# Reshaping a minibinder against a gene transfer agent family protein

The target, a bacterial gene transfer agent family protein: MRDARIELDWADGTYSFRLAWSQLAELQEKCDAGPYVVLDRLRTHQWRVEDISSVIRIGLIGGGLEPAKALILTRRYVEDRPPLESVAYAVGILTAGLMGAPDEPLGEGEAPSPSETASTISPTENSGLAPSTEPEPQ

The starting binder, 86 residues long: SSSSSSELRRFRRGMQILRRLLEELERRSSSESPEAELAAEYLRQIIRIAEKNKGKNISFLIRLAEFYAADARRLLRDDDDDDDDD

The site combined a target strand (Ile6 to Trp10), a largely nonpolar helical face (Leu84 to Met99), a patch around Arg43 and His45, and a loop containing Pro102. The binder rested its second and third helices against this surface. All structures and binding changes were computed by a prediction model, not measured.

## The helical face and neighboring strand

Round 1 introduced Tyr42Gln/Ile49Met. Binder Tyr42 had hydrogen-bonded to target His45 and Trp47 and touched Leu84 and Val87, while Ile49 lay against target Tyr89. The pair ranked better and became the working design. Gln42 bonded to the backbone of target Leu42, and Met49 spanned target Leu8, Ala88 and Tyr89. Methionine may have filled the space between strand and helix better, though neither replacement was tested alone.

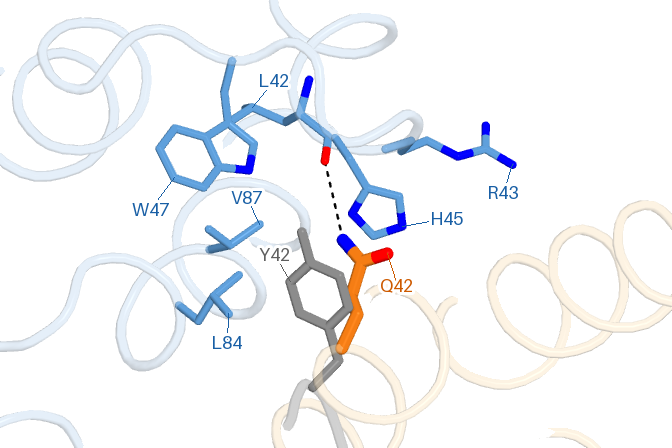
Tyr42Gln, with the old side chain gray, the new one orange and target residues including Leu42, His45 and Trp47 blue. Throughout, dashed lines are the polar contacts of just the one model drawn; some don't hold up in repeat predictions, and the text doesn't count them.

In round 2, Met49Gln/Phe60Ile replaced that methionine and a ring that touched target Ile6, Gly92 and Ala96. Predicted binding was far weaker, and the variant was dropped. It could not be placed reliably on the target, so a loss of nonpolar packing was only a plausible explanation.

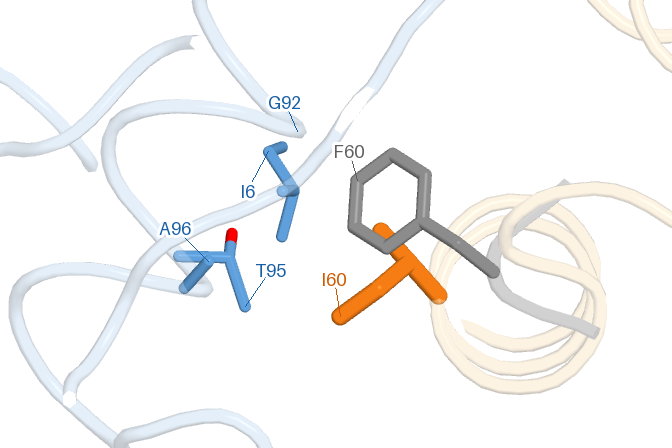
Phe60Ile beside target Ile6, Gly92, Thr95 and Ala96.

Round 3 tried Gln42Glu/Lys52Arg, where the glutamine had contacted target Leu42 and His45, and the lysine target Asp9. This was predicted to stabilize the complex and was kept. In a shifted pose, Glu42 hydrogen-bonded to target His45, while Arg52 bonded to the backbone of target Asp9 and Ala11 and leaned on Trp10. Arginine's several donors probably suited those backbone carbonyls, although the glutamate may have contributed too.

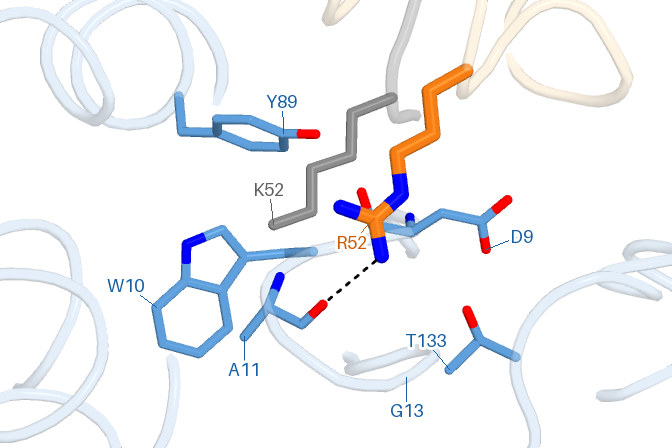
Lys52Arg with target Asp9, Trp10, Ala11 and Tyr89.

Asn53Lys/Phe60Ile followed in round 4. Binder Asn53 had touched target Leu8 and hydrogen-bonded to the Asp9 backbone and Tyr89; Phe60 lay among target Ile6, Gly92, Thr95, Ala96 and Pro102. The variant ranked far worse, with no dependable binding orientation. Lysine may have been too long to reproduce asparagine's bridge, but the isoleucine, shared with round 2, could also have been responsible.

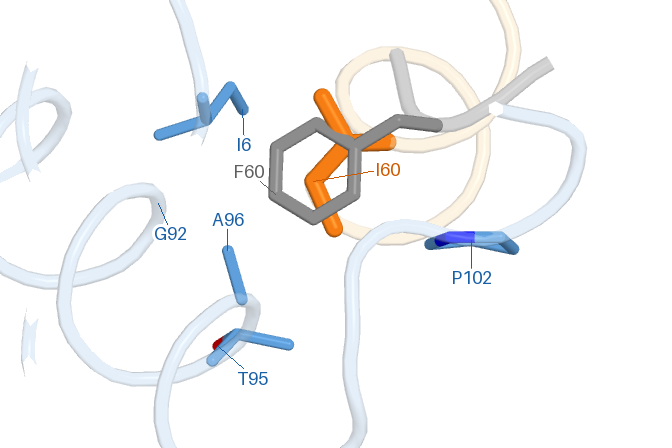
Phe60Ile laid onto the earlier pose, near target Ile6, Gly92, Ala96 and Pro102.

## The rim and its charged residues

Round 5 made Asp78Ala, at a third-helix position with no persistent target contact. The ranking was essentially unchanged, and aspartate stayed. Alanine found no partner either, which probably explained the indifference, although the pose moved and binder Tyr68 met target Val91.

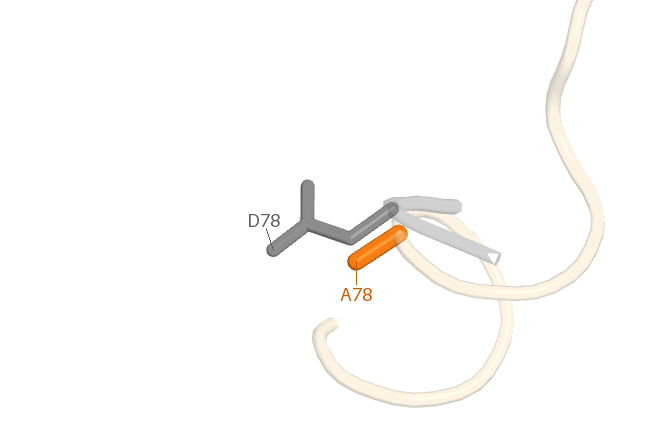
Asp78Ala, with no target residue near enough to draw.

Binder Gln45, which lay against target Leu84 and Glu85, was changed in round 6 by Gln45Phe. The replacement was predicted to weaken binding and was discarded. The ring kept both neighbors, but binder Met49 lost target Leu8. A rigid aromatic group may have fitted poorly beside the charged glutamate and disturbed nearby packing.

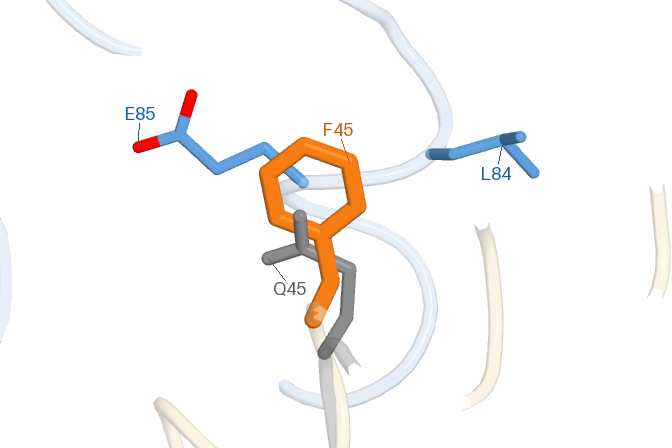
Gln45Phe against target Leu84 and Glu85.

Round 7 combined Glu42Lys/Ile46Met/Lys56Arg/Ser59Val. Glu42 had bonded to target His45, Ile46 had touched target Ala88, Lys56 had formed salt bridges with target Glu7 and Asp9, and Ser59 had lacked a regular partner. The combination was superior by the score, and all four were carried forward.

As the pose shifted, Lys42 bonded to the backbone of target Arg43, and Arg56 kept the salt bridges while also lying along target Glu7. Met46 only grazed target Ala88, as Val59 did target Pro102 and Pro105. Closer contact with the acidic strand may have helped, but no single replacement could be credited.

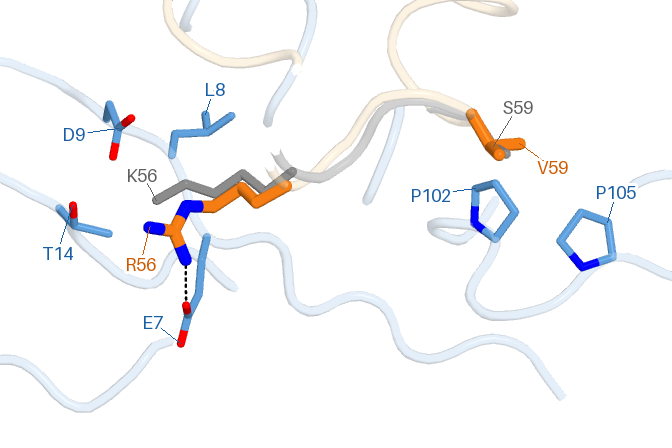
Lys56Arg and Ser59Val near target Glu7, Asp9, Pro102 and Pro105, with the old binder laid onto the new pose.

Round 8 brought Ser4Gln/Arg10Ala/Arg52Glu/Asp71Ala. Binder Ser4 had no lasting contact, Arg10 brushed target Glu108, Arg52 held target Asp9 through Ala11, and Asp71 paired with target Arg43. This variant was predicted to bind far more weakly. Glu52 exchanged the strand contacts for a hydrogen bond to target Tyr89, and the other new residues engaged nothing steadily. Likely costs were the lost backbone bonds, the lost salt bridge and a negative charge near target Asp9.

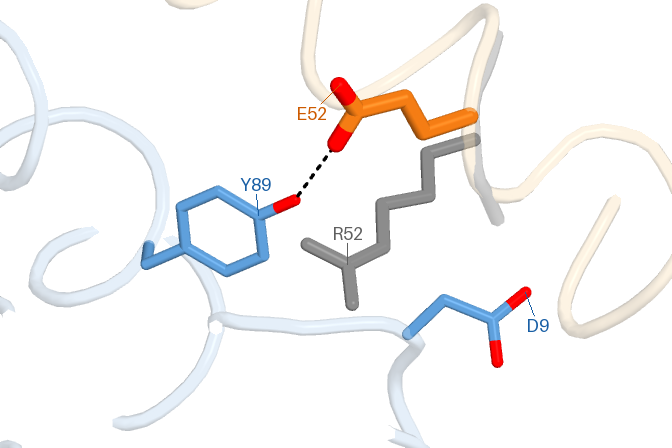
Arg52Glu near target Asp9 and Tyr89, with the old binder laid onto the new pose.

In round 9, Arg56Asp/Phe67Tyr altered the arginine paired with target Glu7 and Asp9 and a ring resting on target Met99. It ranked worse, leaving the working design unchanged. Asp56 made no stable contact, and Tyr67 only skimmed target Arg43, Thr95 and Met99. Reversing the charge opposite two carboxylates seemed the likelier cause.

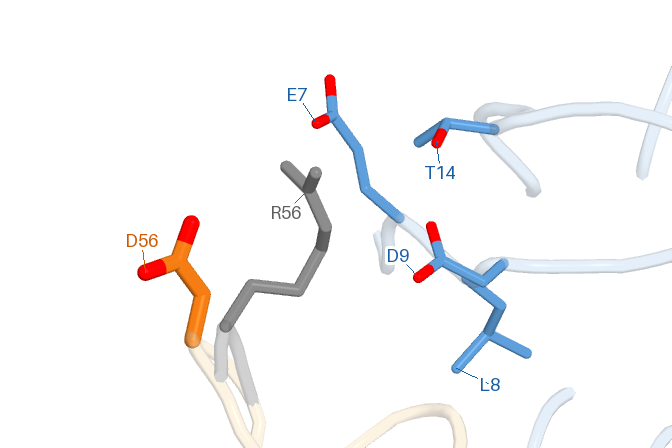
Arg56Asp opposite target Glu7, Leu8, Asp9 and Thr14.

## Around the third helix and the target's Pro102 loop

Round 10 tested Leu61Met alone, where leucine had made no consistent contact with the target. The variant was predicted to bind more tightly and became the working design. Met61 itself just reached target Leu8, but binder Ile58 and Val59 gained backbone hydrogen bonds to target Glu104, and Ile58 settled against target Pro105. The benefit therefore looked indirect, perhaps from better seating of the helix's first turn, whose free amides suit an acidic partner.

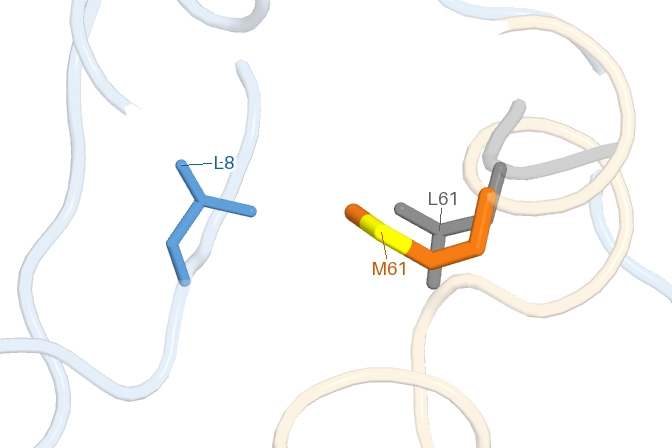
Leu61Met beside target Leu8.

Asn57Gln/Arg63Glu came in round 11. Binder Asn57 had touched target Ile6 and bonded to the Glu7 backbone, while Arg63 rested on target Pro102. Predicted binding stayed about level, and neither replacement was kept. Those contacts survived, with Gln57 also reaching target Glu104 and Glu63 forming a salt bridge with target Arg2. The added contacts brought no evident gain.

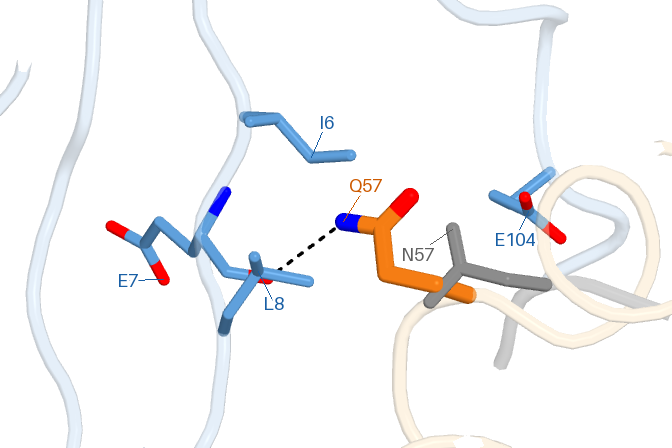
Asn57Gln with target Ile6, Glu7, Leu8 and Glu104.

Round 12 tried Leu38Ile/Arg63Glu, changing the same arginine on target Pro102 and a leucine in light contact with target His45 and Leu84. It ranked alongside the working design and was set aside. Ile38 packed more closely on both neighbors, and Glu63 still met the proline, suggesting that this contact depended little on charge.

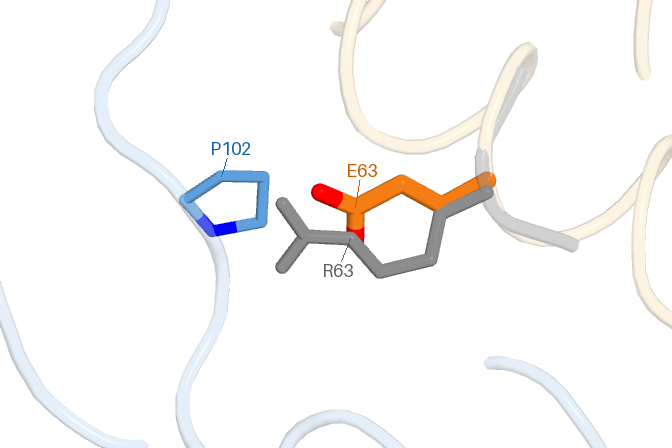
Arg63Glu against target Pro102.

## Across the face, from target His45 to the strand

In round 13, Ser4Arg/Lys42Glu replaced a serine without a steady partner and a lysine that touched target His45 and bonded to the Leu42 and Arg43 backbone. The score hardly moved, so the working design stood. Arg4 remained unengaged, while Glu42 bonded to target His45 and touched Val87. Either charge apparently could find a hydrogen bond in this patch.

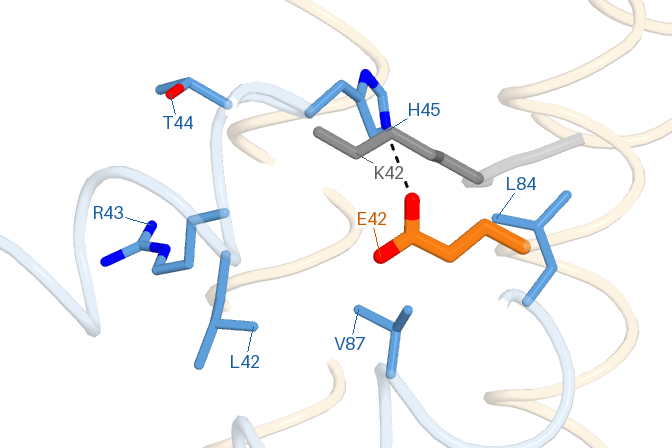
Lys42Glu among target Leu42, Arg43, His45 and Val87.

Round 14 made Leu38Asp/Phe60Ser. Leu38 had brushed target His45 and Leu84; Phe60 had contacted target Ile6, Gly92, Thr95, Ala96 and Pro102, with a backbone bond to Glu104. The pair was predicted to bind about as well but was not adopted. Asp38 stayed peripheral, while Ser60 kept the proline contact and backbone bond and added another hydrogen bond to target Glu104. That bond may have offset the lost packing.

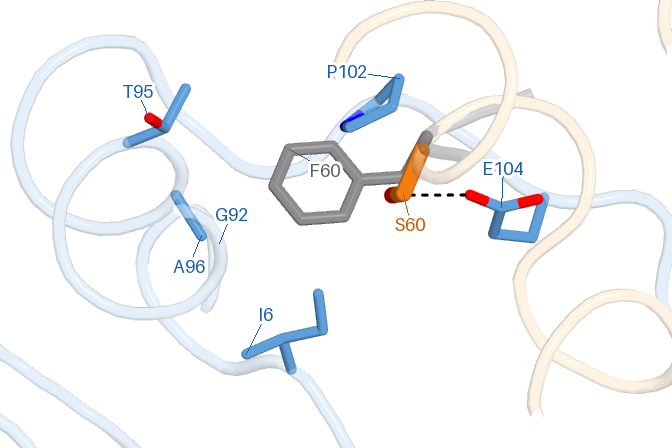
Phe60Ser with target Ile6, Gly92, Pro102 and Glu104.

With Gln45Ala, round 15 returned to the glutamine lying on target Leu84 and Glu85. The result was inferior by the score. Alanine made only glancing contact with those residues and target Ala88, and binder Ile58 lost its hold on target Glu104 and Pro105. Taken with the phenylalanine result, this suggested that the position needed both reach and flexibility.

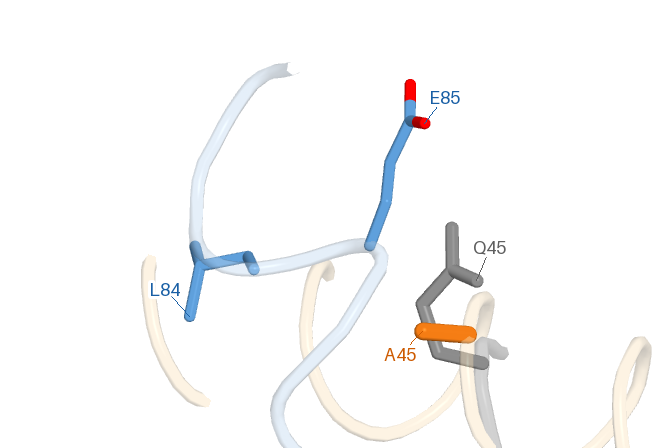
Gln45Ala beside target Leu84 and Glu85.

Round 16 combined Met46His/Arg52Leu/Ile58Val/Leu64Phe. Met46 had grazed target Ala88, Arg52 had held target Asp9 through Ala11, Ile58 had engaged target Glu104 and Pro105, and Leu64 had covered target Gly92 and Thr95. Together the replacements were predicted to destabilize the complex greatly.

The pose shifted, and binder residues 58 to 60 lost their backbone bonds to target Glu104. Leu52 scarcely reached target Asp9 and Tyr89, His46 remained marginal, and Phe64 kept only target Gly92. Loosening both the strand and loop attachments probably mattered, though the blame could not be divided among the four.

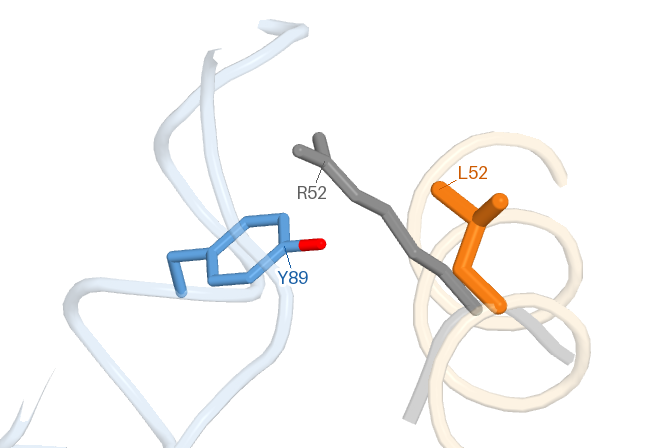
Arg52Leu near target Tyr89, with the old binder laid onto the new pose.

Gln45Met/Phe60Leu, in round 17, changed the glutamine on target Leu84 and Glu85 and the ring between the target's strand, helix and loop. The ranking was much the same, and neither was retained. Met45 kept only target Glu85, and Leu60 only target Ile6. Methionine plausibly supplied glutamine's flexible length, and the ring again seemed dispensable.

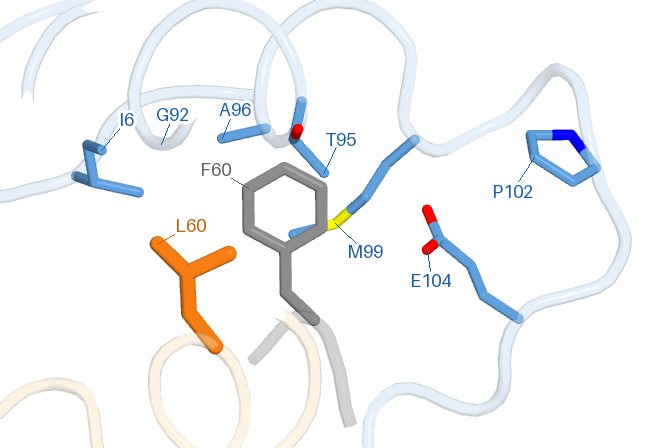
Phe60Leu among target Ile6, Gly92, Thr95, Ala96 and Pro102.

Round 18 introduced Met49Ile/Asn53Gln. Met49 had rested on target Ala88 and Tyr89, while Asn53 linked target Leu8 and Asp9 with Tyr89. Binding was predicted to be much weaker. In a shifted pose, Ile49 lost target Ala88, Gln53 held only target Asp9, and binder Arg52 lost its bond to that residue's backbone. These chemically mild replacements may have spoiled a close fit through branching, added length or both.

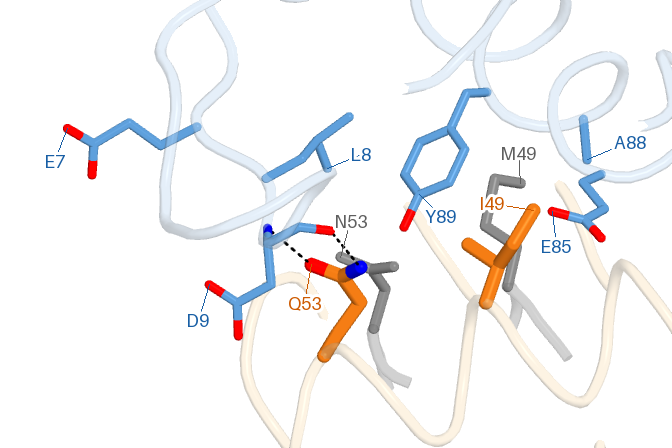
Asn53Gln and Met49Ile with target Leu8, Asp9, Ala88 and Tyr89.

## The interface as a whole

The best design was that of round 10, which ranked far better than the start and differed from it by Tyr42Lys/Ile46Met/Ile49Met/Lys52Arg/Lys56Arg/Ser59Val/Leu61Met.

Its sequence: SSSSSSELRRFRRGMQILRRLLEELERRSSSESPEAELAAEKLRQMIRMAERNKGRNIVFMIRLAEFYAADARRLLRDDDDDDDDD

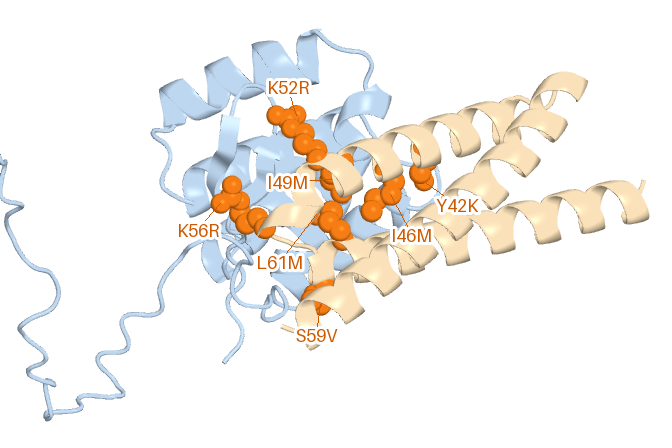
The final complex, with the target pale blue, the binder pale orange and side chains that differ from the start as orange spheres.

The predictions favored a second helix that tied the target's strand to its helical face. On the binder, that meant methionine at 49 for packing, a compact asparagine at 53 for bridging hydrogen bonds, arginine at 52 for the strand's backbone, and a positive side chain at 56 for target Glu7 and Asp9. These preferences were inferred from combined replacements. Single replacements supported glutamine at 45 and methionine at 61, the latter apparently helping the third helix's backbone engage target Glu104.

Binder positions 38, 63 and 78 looked permissive, and 42 accepted long polar residues of either charge. Position 60 tolerated serine or leucine in the pairs tried, whereas isoleucine appeared only in variants that ranked far worse. The predictions argued against acidic residues at 52 or 56, leucine at 52, a tiny or bulky aromatic side chain at 45, and departures from methionine at 49 and asparagine at 53.